# Mutating a minibinder against a Raf kinase inhibitor-like protein

The target was a Raf kinase inhibitor-like protein of the YbhB/YbcL family, from Alphaproteobacteria.

Target sequence: MTTPRFVAALAATLSLCSPAAQAADFTVTSKAFASGTVQPPQFADIMGCTGENLSPDIQWSNAPEGTRSFVVTIYDKDAPTGSGWWHWVVVDLPAGATSLAAGAGSGKAALPAGARMTPTDMGTPGFLGACPPQGPEHDYTITVKALGIDKLPVPDNATPAMVGFVSTMNALATATLSAKGRR

Starting minibinder: QKRKFTDEEKEEFKRFMNEMEEMEQKKKAYEKNGGFKKDDGKIKEMFEQYSYYKKFFEKYIKDEFKDE

Predicted complex (target, then binder):
């Protein structure tokens, strides 16, 4: 009976129209994205890119009441694939989590307990840094979704589109932060 | 009560719907060519997950797009 839970989670958004949500917005910050440009450490170290493939630090605050987990993604809508490119997908972040340390997607820092990474558009889990074609500027977006469910009901090998669909169905609130990347 | 989806959320749903349709065609081709004979179950599990969410979309979400 997992199907009614997805619909019910979407229908439960009324309980989150509290005055507290109006007083303080669910927000995301990142030192790595703070300049508004993707920094050299966050570029890939493969496919002709010479960055460090270091996942950015990410912090969020003011998650709505009823939040039971988070999903964090990094997405390039400007990638010339017809469907953008997901660079990082983290699911099942616990309700008490407020950050991802720099390098958490790169094997250089721990994820919060219970969190897991699912495949990117590279087909494997883990942060893949920016590597746009030379010339055009791309928008890279960090998205944090606060979910009303404990665990995202997707298999370990779920595609980014499946994670996107299921997480949006269960999202109580969404925060975004973008930076531009060029080479 | 139901909330309206943003235009961006509707685009996420459309991308997933397109992937569901492509996956159905891949499943038919895979079955026709005997591909499940060597499959370790991961490909079958993925097809089952897509079928589940396709049914969920058709039953609970599709009406949100009827006026488009």
């Amino acid at each position: 009976m997992t199907t009614p839970r997805f619909v019910a989670a979407l229908a439960a958004t009324l309980s989150l129209c509290s005055p507290a949500a109006q007083a303080a917005d669910f927000t995301v910050t990142s030192k790595a994205f703070a300049s508004g440009t993707v920094q050299p450490p966050q570029f890939a170290d493969i496919m002709g890119c010479t960055g460090e493939n270091l996942s950015p630090d990410i912090q969020w605050s003011n998650a709505p009441e009823g939040t039971r987990s988070f999903v964090v993604t990094i997405y390039d809508k400007d990638a010339p694939t017809g469907s953008g490119w997901w660079h990082w997908v983290v699911v099942d972040l616990p309700a008490g989590a407020t950050s991802l340390a720099a390098g958490a997607g790169s094997g250089k820092a721990a994820l919060p307990a219970g969190a897991r990474m699912t495949p990117t558009d590279m087909g494997t889990p883990g942060f893949l840094g920016a590597c746009p074609p030379q010339g055009p500027e791309h928008d890279y977006t960090i998205t944090v979704k606060a979910l009303g469910i404990d665990k995202l009901p997707v298999p370990d090998n779920a595609t980014p589109a499946m994670v996107g669909f299921v997480s949006t169905m269960n999202a109580l609130a969404t925060a975004t932060l973008s930076a531009k990347g060029r080479r | 009560q139901k909330r309206k989806f943003t235009d961006e959320e509707k685009e996420e749903f459309k991308r997933f719907m397109n992937e569901m349709e492509e996956m159905e065609q891949k499943k038919k081709a895979y079955e026709k060519n005997g591909g499940f004979k060597k499959d370790d179950g991961k490909i079958k599990e993925m097809f089952e997950q897509y079928s589940y969410y396709k049914k969920f979309f058709e039953k609970y979400i599709k009406d949100e797009f009827k006026d488009e």

All structures and binding effects described here were predicted by computation, and none was measured.

## 1. Phe16Tyr + Lys42Tyr

Binder Phe16 sat in the first helix and Lys42 in the second. The starting design had no reliable bound pose, so neither had assignable contacts. Predicted affinity decreased, and the start remained the reference. The variant also lacked a clear pose, leaving the decline unexplained.

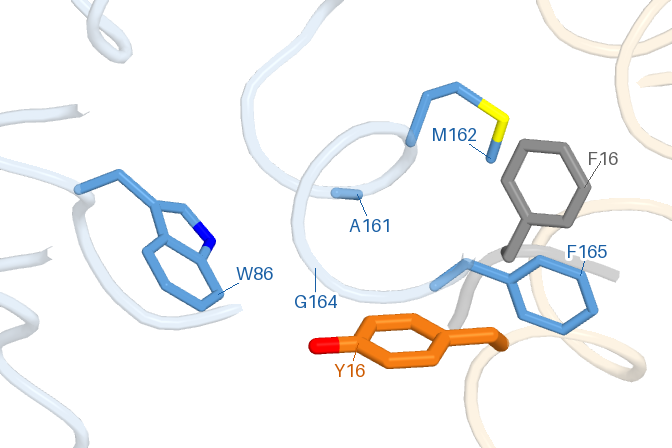
Phe16Tyr near target Ala161, Met162 and Phe165, with the old side chain gray, the new one orange and target residues blue. Throughout, dashed lines are the polar contacts of just the one model drawn; some don't hold up in repeat predictions, and the text doesn't count them.

## 2. Glu8Gln + Phe13Met

Both mutations fell in the first helix, again without known contacts. The calculation favored this variant, which became the reference. A defined pose emerged, with Gln8 against target Tyr75 and Met13 grazing target Phe165, Thr168 and Met169. Removing a charge or replacing a rigid ring may have helped the helix settle.

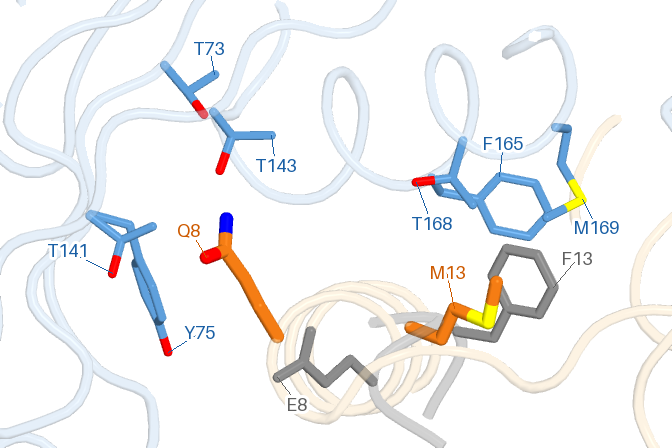
Glu8Gln and Phe13Met with target Tyr75, Phe165, Thr168 and Met169.

## 3. Glu12Gly + Tyr60Ser

Binder Glu12 rested against target Trp86 and Gly164, formed a salt bridge with Lys145 and hydrogen-bonded to Thr168. Tyr60, in the binder's second helix, had no lasting contact. The pair was predicted to be very harmful, and the pose became uncertain. Glycine probably cost both the salt bridge and some helix stability.

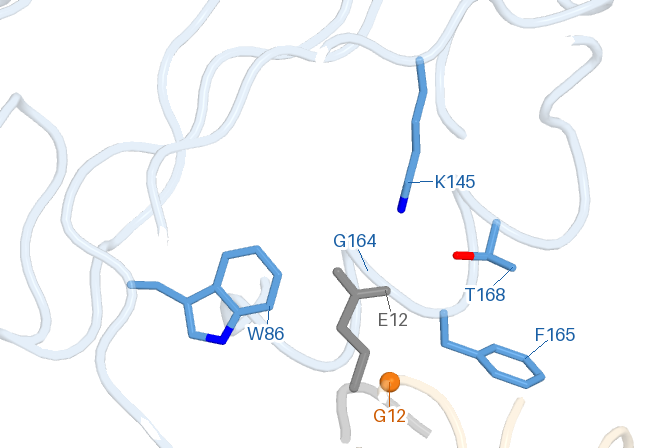
Glu12Gly with target Trp86, Lys145 and Thr168.

## 4. Phe16Tyr + Tyr50Leu

In the reference, Phe16 lay against target Ala161, Met162 and Phe165, while second-helix Tyr50 also touched Met162. Predicted affinity decreased sharply, and no dependable pose remained. This nonpolar patch may have been a poor place for a new hydroxyl, although losing the ring at position 50 could also have mattered.

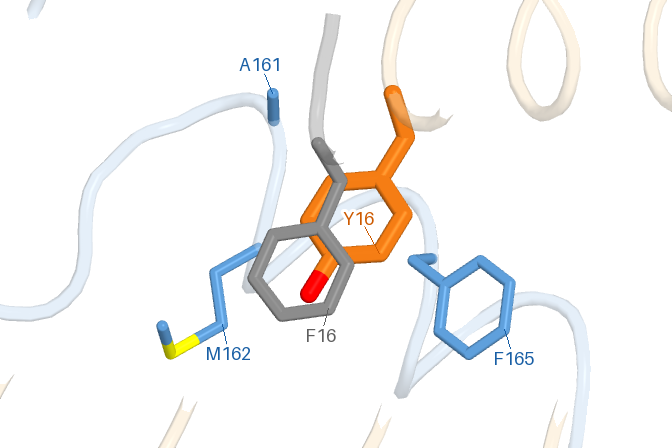
Phe16Tyr with target Ala161, Met162 and Phe165.

## 5. Phe16Trp + Ile61Ala

This variant enlarged Phe16 on the same patch and shortened second-helix Ile61, which touched target Phe165 and Met169. It was strongly disfavored by the calculation and could not be placed reliably. Tryptophan may have been too bulky for the site, though its effect was not isolated.

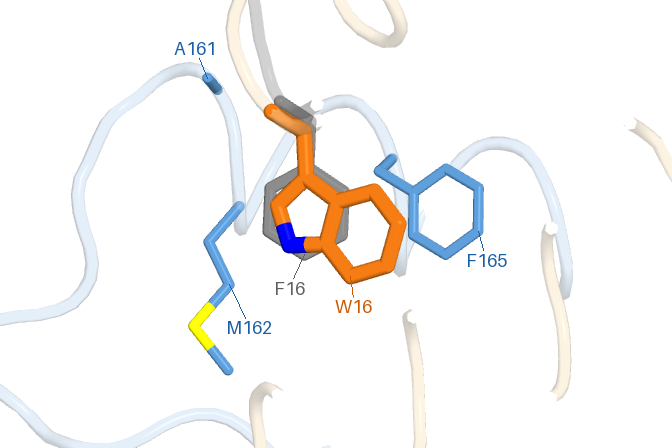
Phe16Trp with target Ala161, Met162 and Phe165.

## 6. Glu12Gly + Met46Arg

Glu12, the partner of target Lys145, was replaced along with second-helix Met46, which brushed target Asn157. The combination was expected to reduce affinity greatly. Both variants containing Gly12 had now lost their defined pose, pointing to the glutamate's removal as a likely cause.

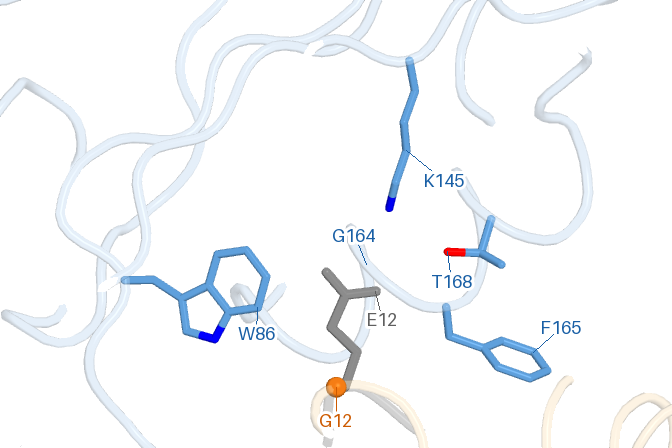
Glu12Gly with target Trp86, Lys145 and Gly164.

## 7. Arg15Lys + Tyr53Thr

First-helix Arg15 leaned on target Ser83 and Trp86 and formed a salt bridge with Asp121. Second-helix Tyr53 hydrogen-bonded to the backbone of target Pro153 and touched Phe165 and Val166. Predicted affinity fell steeply, with no clear pose left. Lysine kept the charge without arginine's flat guanidinium group, and threonine lacked tyrosine's reach. Either loss could have been responsible.

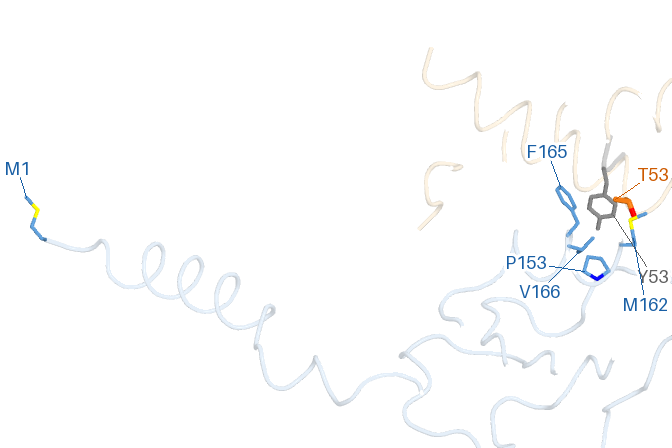
Tyr53Thr with target Pro153, Phe165 and Val166.

## 8. Glu12His + Phe57Ile

Here the salt-bridging Glu12 changed together with second-helix Phe57, which rested on target Phe165. The calculation heavily disfavored the pair and found no convincing pose. Histidine presumably could not replace the negative charge beside target Lys145, and giving up an aromatic contact may have added to the cost.

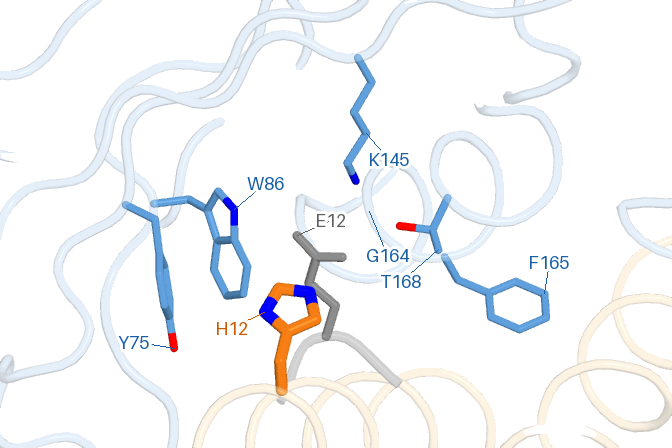
Glu12His, overlaid on the earlier design's pose, with target Trp86, Lys145 and Thr168.

## 9. Glu11Thr + Lys14Arg

In the first helix, Glu11 touched target Ser83, while Lys14 had no consistent partner. These mutations were predicted to be helpful and were carried forward. Thr11 still touched Ser83, and Arg14 remained unengaged. Nearby, binder Arg15 gained a hydrogen bond to target Ser83, while binder Glu12 lost its bond to target Thr168. A smaller, neutral residue at position 11 may have let Arg15 fit better.

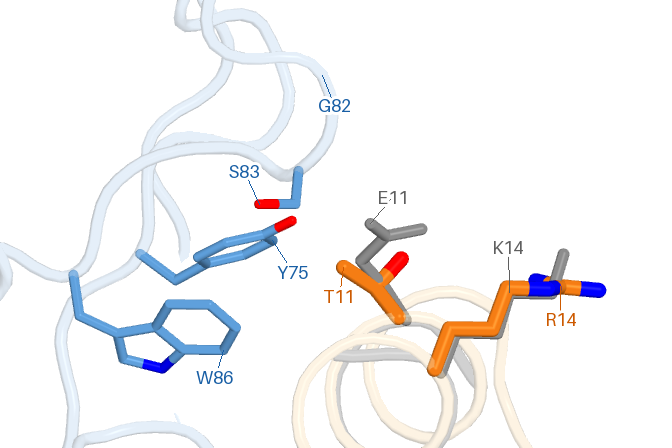
Glu11Thr and Lys14Arg with target Ser83 and Trp86.

## 10. Arg3Glu + Glu19Gln

Arg3, in the binder's opening loop, grazed target Thr168. First-helix Glu19 touched and hydrogen-bonded to target Thr159. The variant was expected to reduce affinity and was dropped. Gln19 kept both interactions, but Glu3 made no stable contact. Binder Thr11 also left target Ser83, while binder Met13 settled against target Thr168. These small shifts offered no clear explanation.

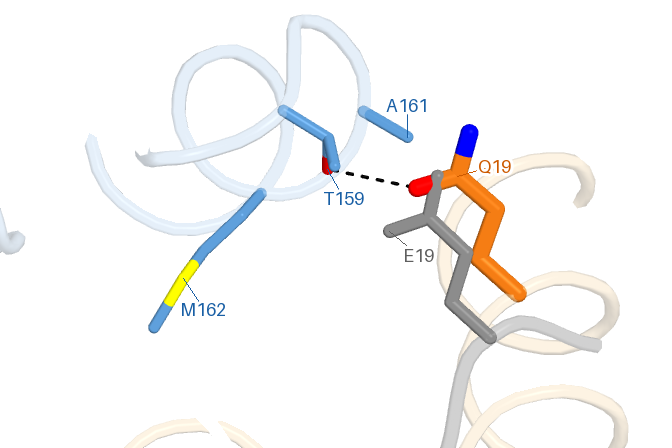
Glu19Gln with target Thr159, Ala161 and Met162.

## 11. Gln49Leu + Phe56Asp

On the second helix, Gln49 contacted target Met162 and Phe56 contacted target Met169. Predicted affinity increased greatly, making this the new reference.

Leu49 reached target Pro155 as well as Met162, and Asp56 lay against target Phe165. Binder Phe5 and Met13 gained packing with target Thr168, and binder Arg15 hydrogen-bonded to the backbone of target Gly84. Meanwhile, Met13 lost target Phe165 and binder Met46 lost target Asn157. Leucine plausibly suited the nonpolar proline and methionine better than glutamine had, but the gain belonged to the pair.

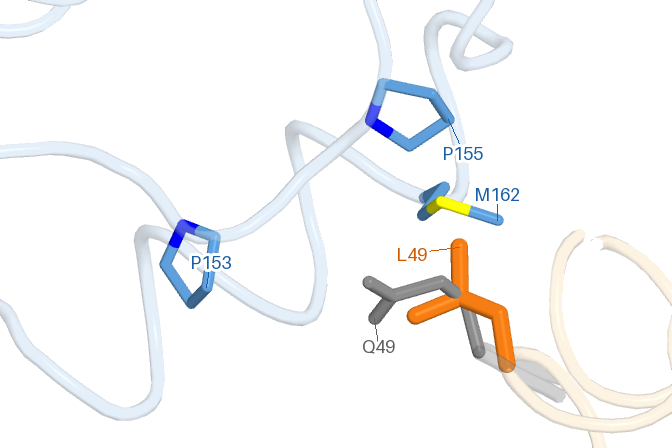
Gln49Leu with target Pro153, Pro155 and Met162.

## 12. Ala29Glu + Glu31Lys

Ala29 and Glu31 sat late in the first helix, without persistent target contacts. The mutations were predicted to be harmless but offered no gain, so the reference stayed. Neither new side chain engaged the target, which probably explained the indifference to charge.

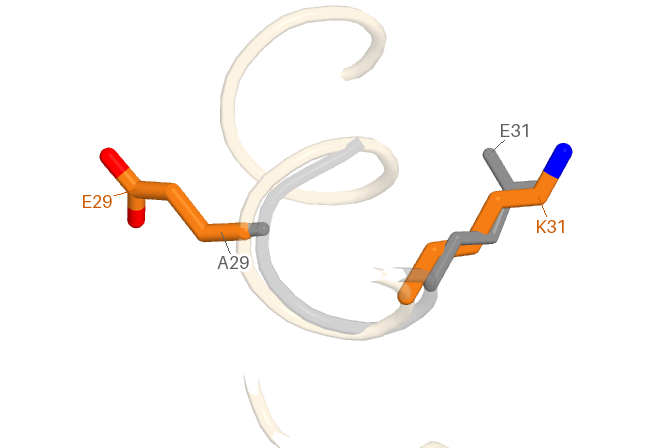
Ala29Glu and Glu31Lys, with no target residue near enough to draw.

## 13. Thr11Glu + Met46Leu

Binder Thr11, beside target Ser83, reverted to glutamate. Binder Met46 had been lightly touching target Pro155, Asn157 and Met162. The calculation disfavored this variant. Glu11 still met Ser83, but Leu46 made no regular contact. The result fit a preference for threonine at position 11, for methionine's longer reach at 46, or both.

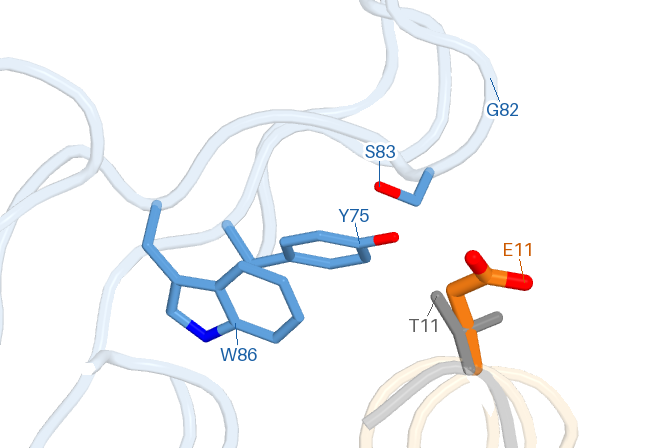
Thr11Glu with target Gly82, Ser83 and Trp86.

## 14. Leu49Ile + Ile61Ala

Binder Leu49 lay against target Pro155 and Met162, and binder Ile61 against target Phe165 and Met169. The pair was expected to enhance affinity and entered the reference.

Ile49 kept both partners, while Ala61 only skimmed Phe165. Binder Met13 moved from target Thr168 to Phe165, binder Tyr53 moved from Phe165 to Met169, and binder Met46 settled on Pro155. The mutations may have allowed the neighbors to repack. Ile61Ala had also been in variant 5, making Phe16Trp the likelier culprit there, although the background differed.

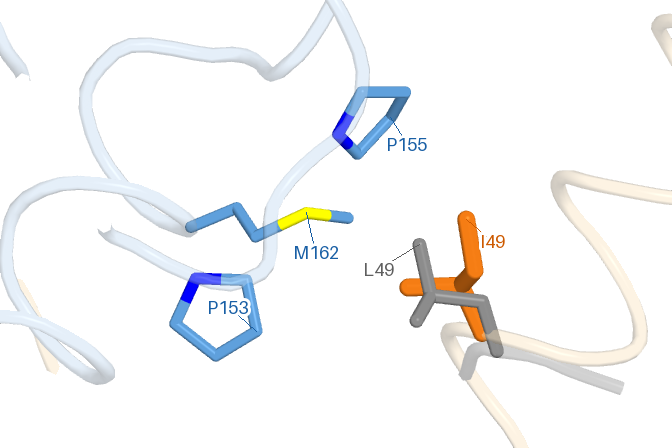
Leu49Ile with target Pro153, Pro155 and Met162.

## 15. Lys37Asp + Gly41Pro

Neither Lys37, in the binder's connecting loop, nor Gly41, early in the second helix, had a steady target partner. The change was predicted to be harmful and was not kept. The new residues also stayed off the target, so contacts did not explain the result. An altered turn between the helices was one possibility.

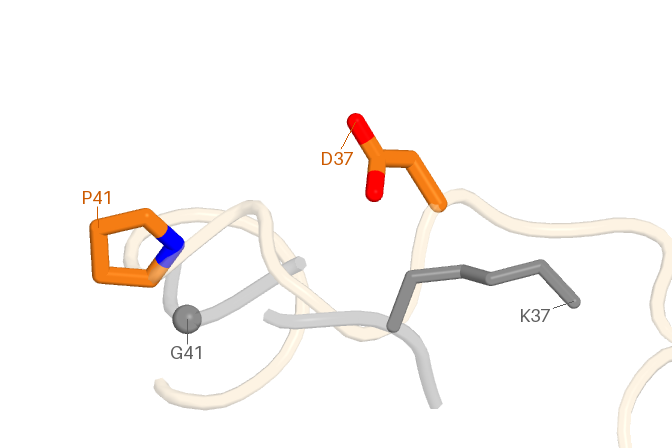
Lys37Asp and Gly41Pro, with the old binder overlaid on the new pose and no target residue near enough to draw.

## 16. Lys44Ala + Lys62Gly

These second-helix lysines had no lasting hold on the target. Predicted affinity was essentially unchanged, and the reference was retained. Ala44 and Gly62 made no stable contacts either. Binder Phe5 lost target Thr168 and binder Asp56 lost target Phe165, suggesting that those contacts contributed little.

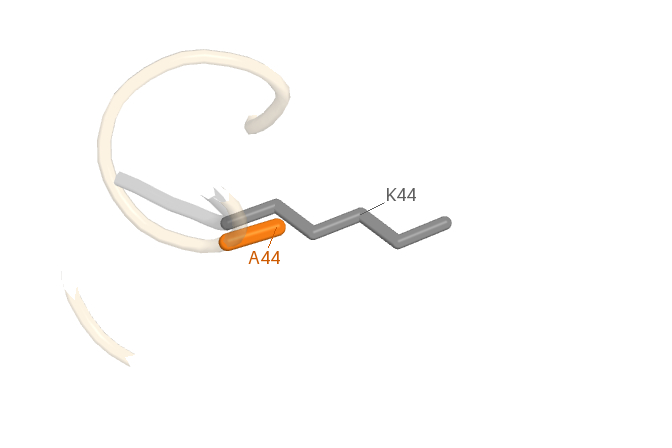
Lys44Ala, with no target residue near enough to draw.

## What the predictions favor

The best design was variant 14: QKRKFTDQEKTEMRRFMNEMEEMEQKKKAYEKNGGFKKDDGKIKEMFEIYSYYKKDFEKYAKDEFKDE

It carried Glu8Gln + Glu11Thr + Phe13Met + Lys14Arg + Gln49Ile + Phe56Asp + Ile61Ala. The calculation strongly favored it over the start and modelled its interface with confidence.

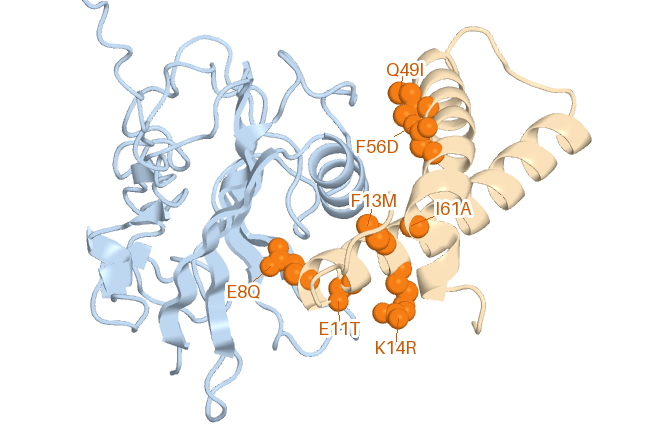
The final complex, with the target pale blue, the binder pale orange and side chains that differ from the start as orange spheres.

The predictions favor a binder that covers the target's nonpolar helix face, formed by Ala161, Met162, Phe165, Val166 and Met169. Binder Phe16, Tyr50, Tyr53, Phe57 and Tyr60 supplied aromatic rings there, joined by flexible Met13. Binder Met46 and Ile49 extended the packing to target Pro155, and the Tyr53 side chain reached toward target Pro153.

Alongside that patch, the predictions favor a glutamate at position 12 for target Lys145 and an arginine at 15 for target Asp121, Ser83 and Gly84, with both resting on target Trp86. Neutral polar residues appeared to suit positions 8 and 11, while position 19 provided a hydrogen bond to target Thr159.

Changes to avoid include replacing binder Glu12, enlarging Phe16, and the paired changes at 15 and 53 or at 37 and 41. Bulk was not needed everywhere, since favored variants accepted aspartate at 56 and alanine at 61. Because every variant carried two mutations, these single-position preferences remain inferences.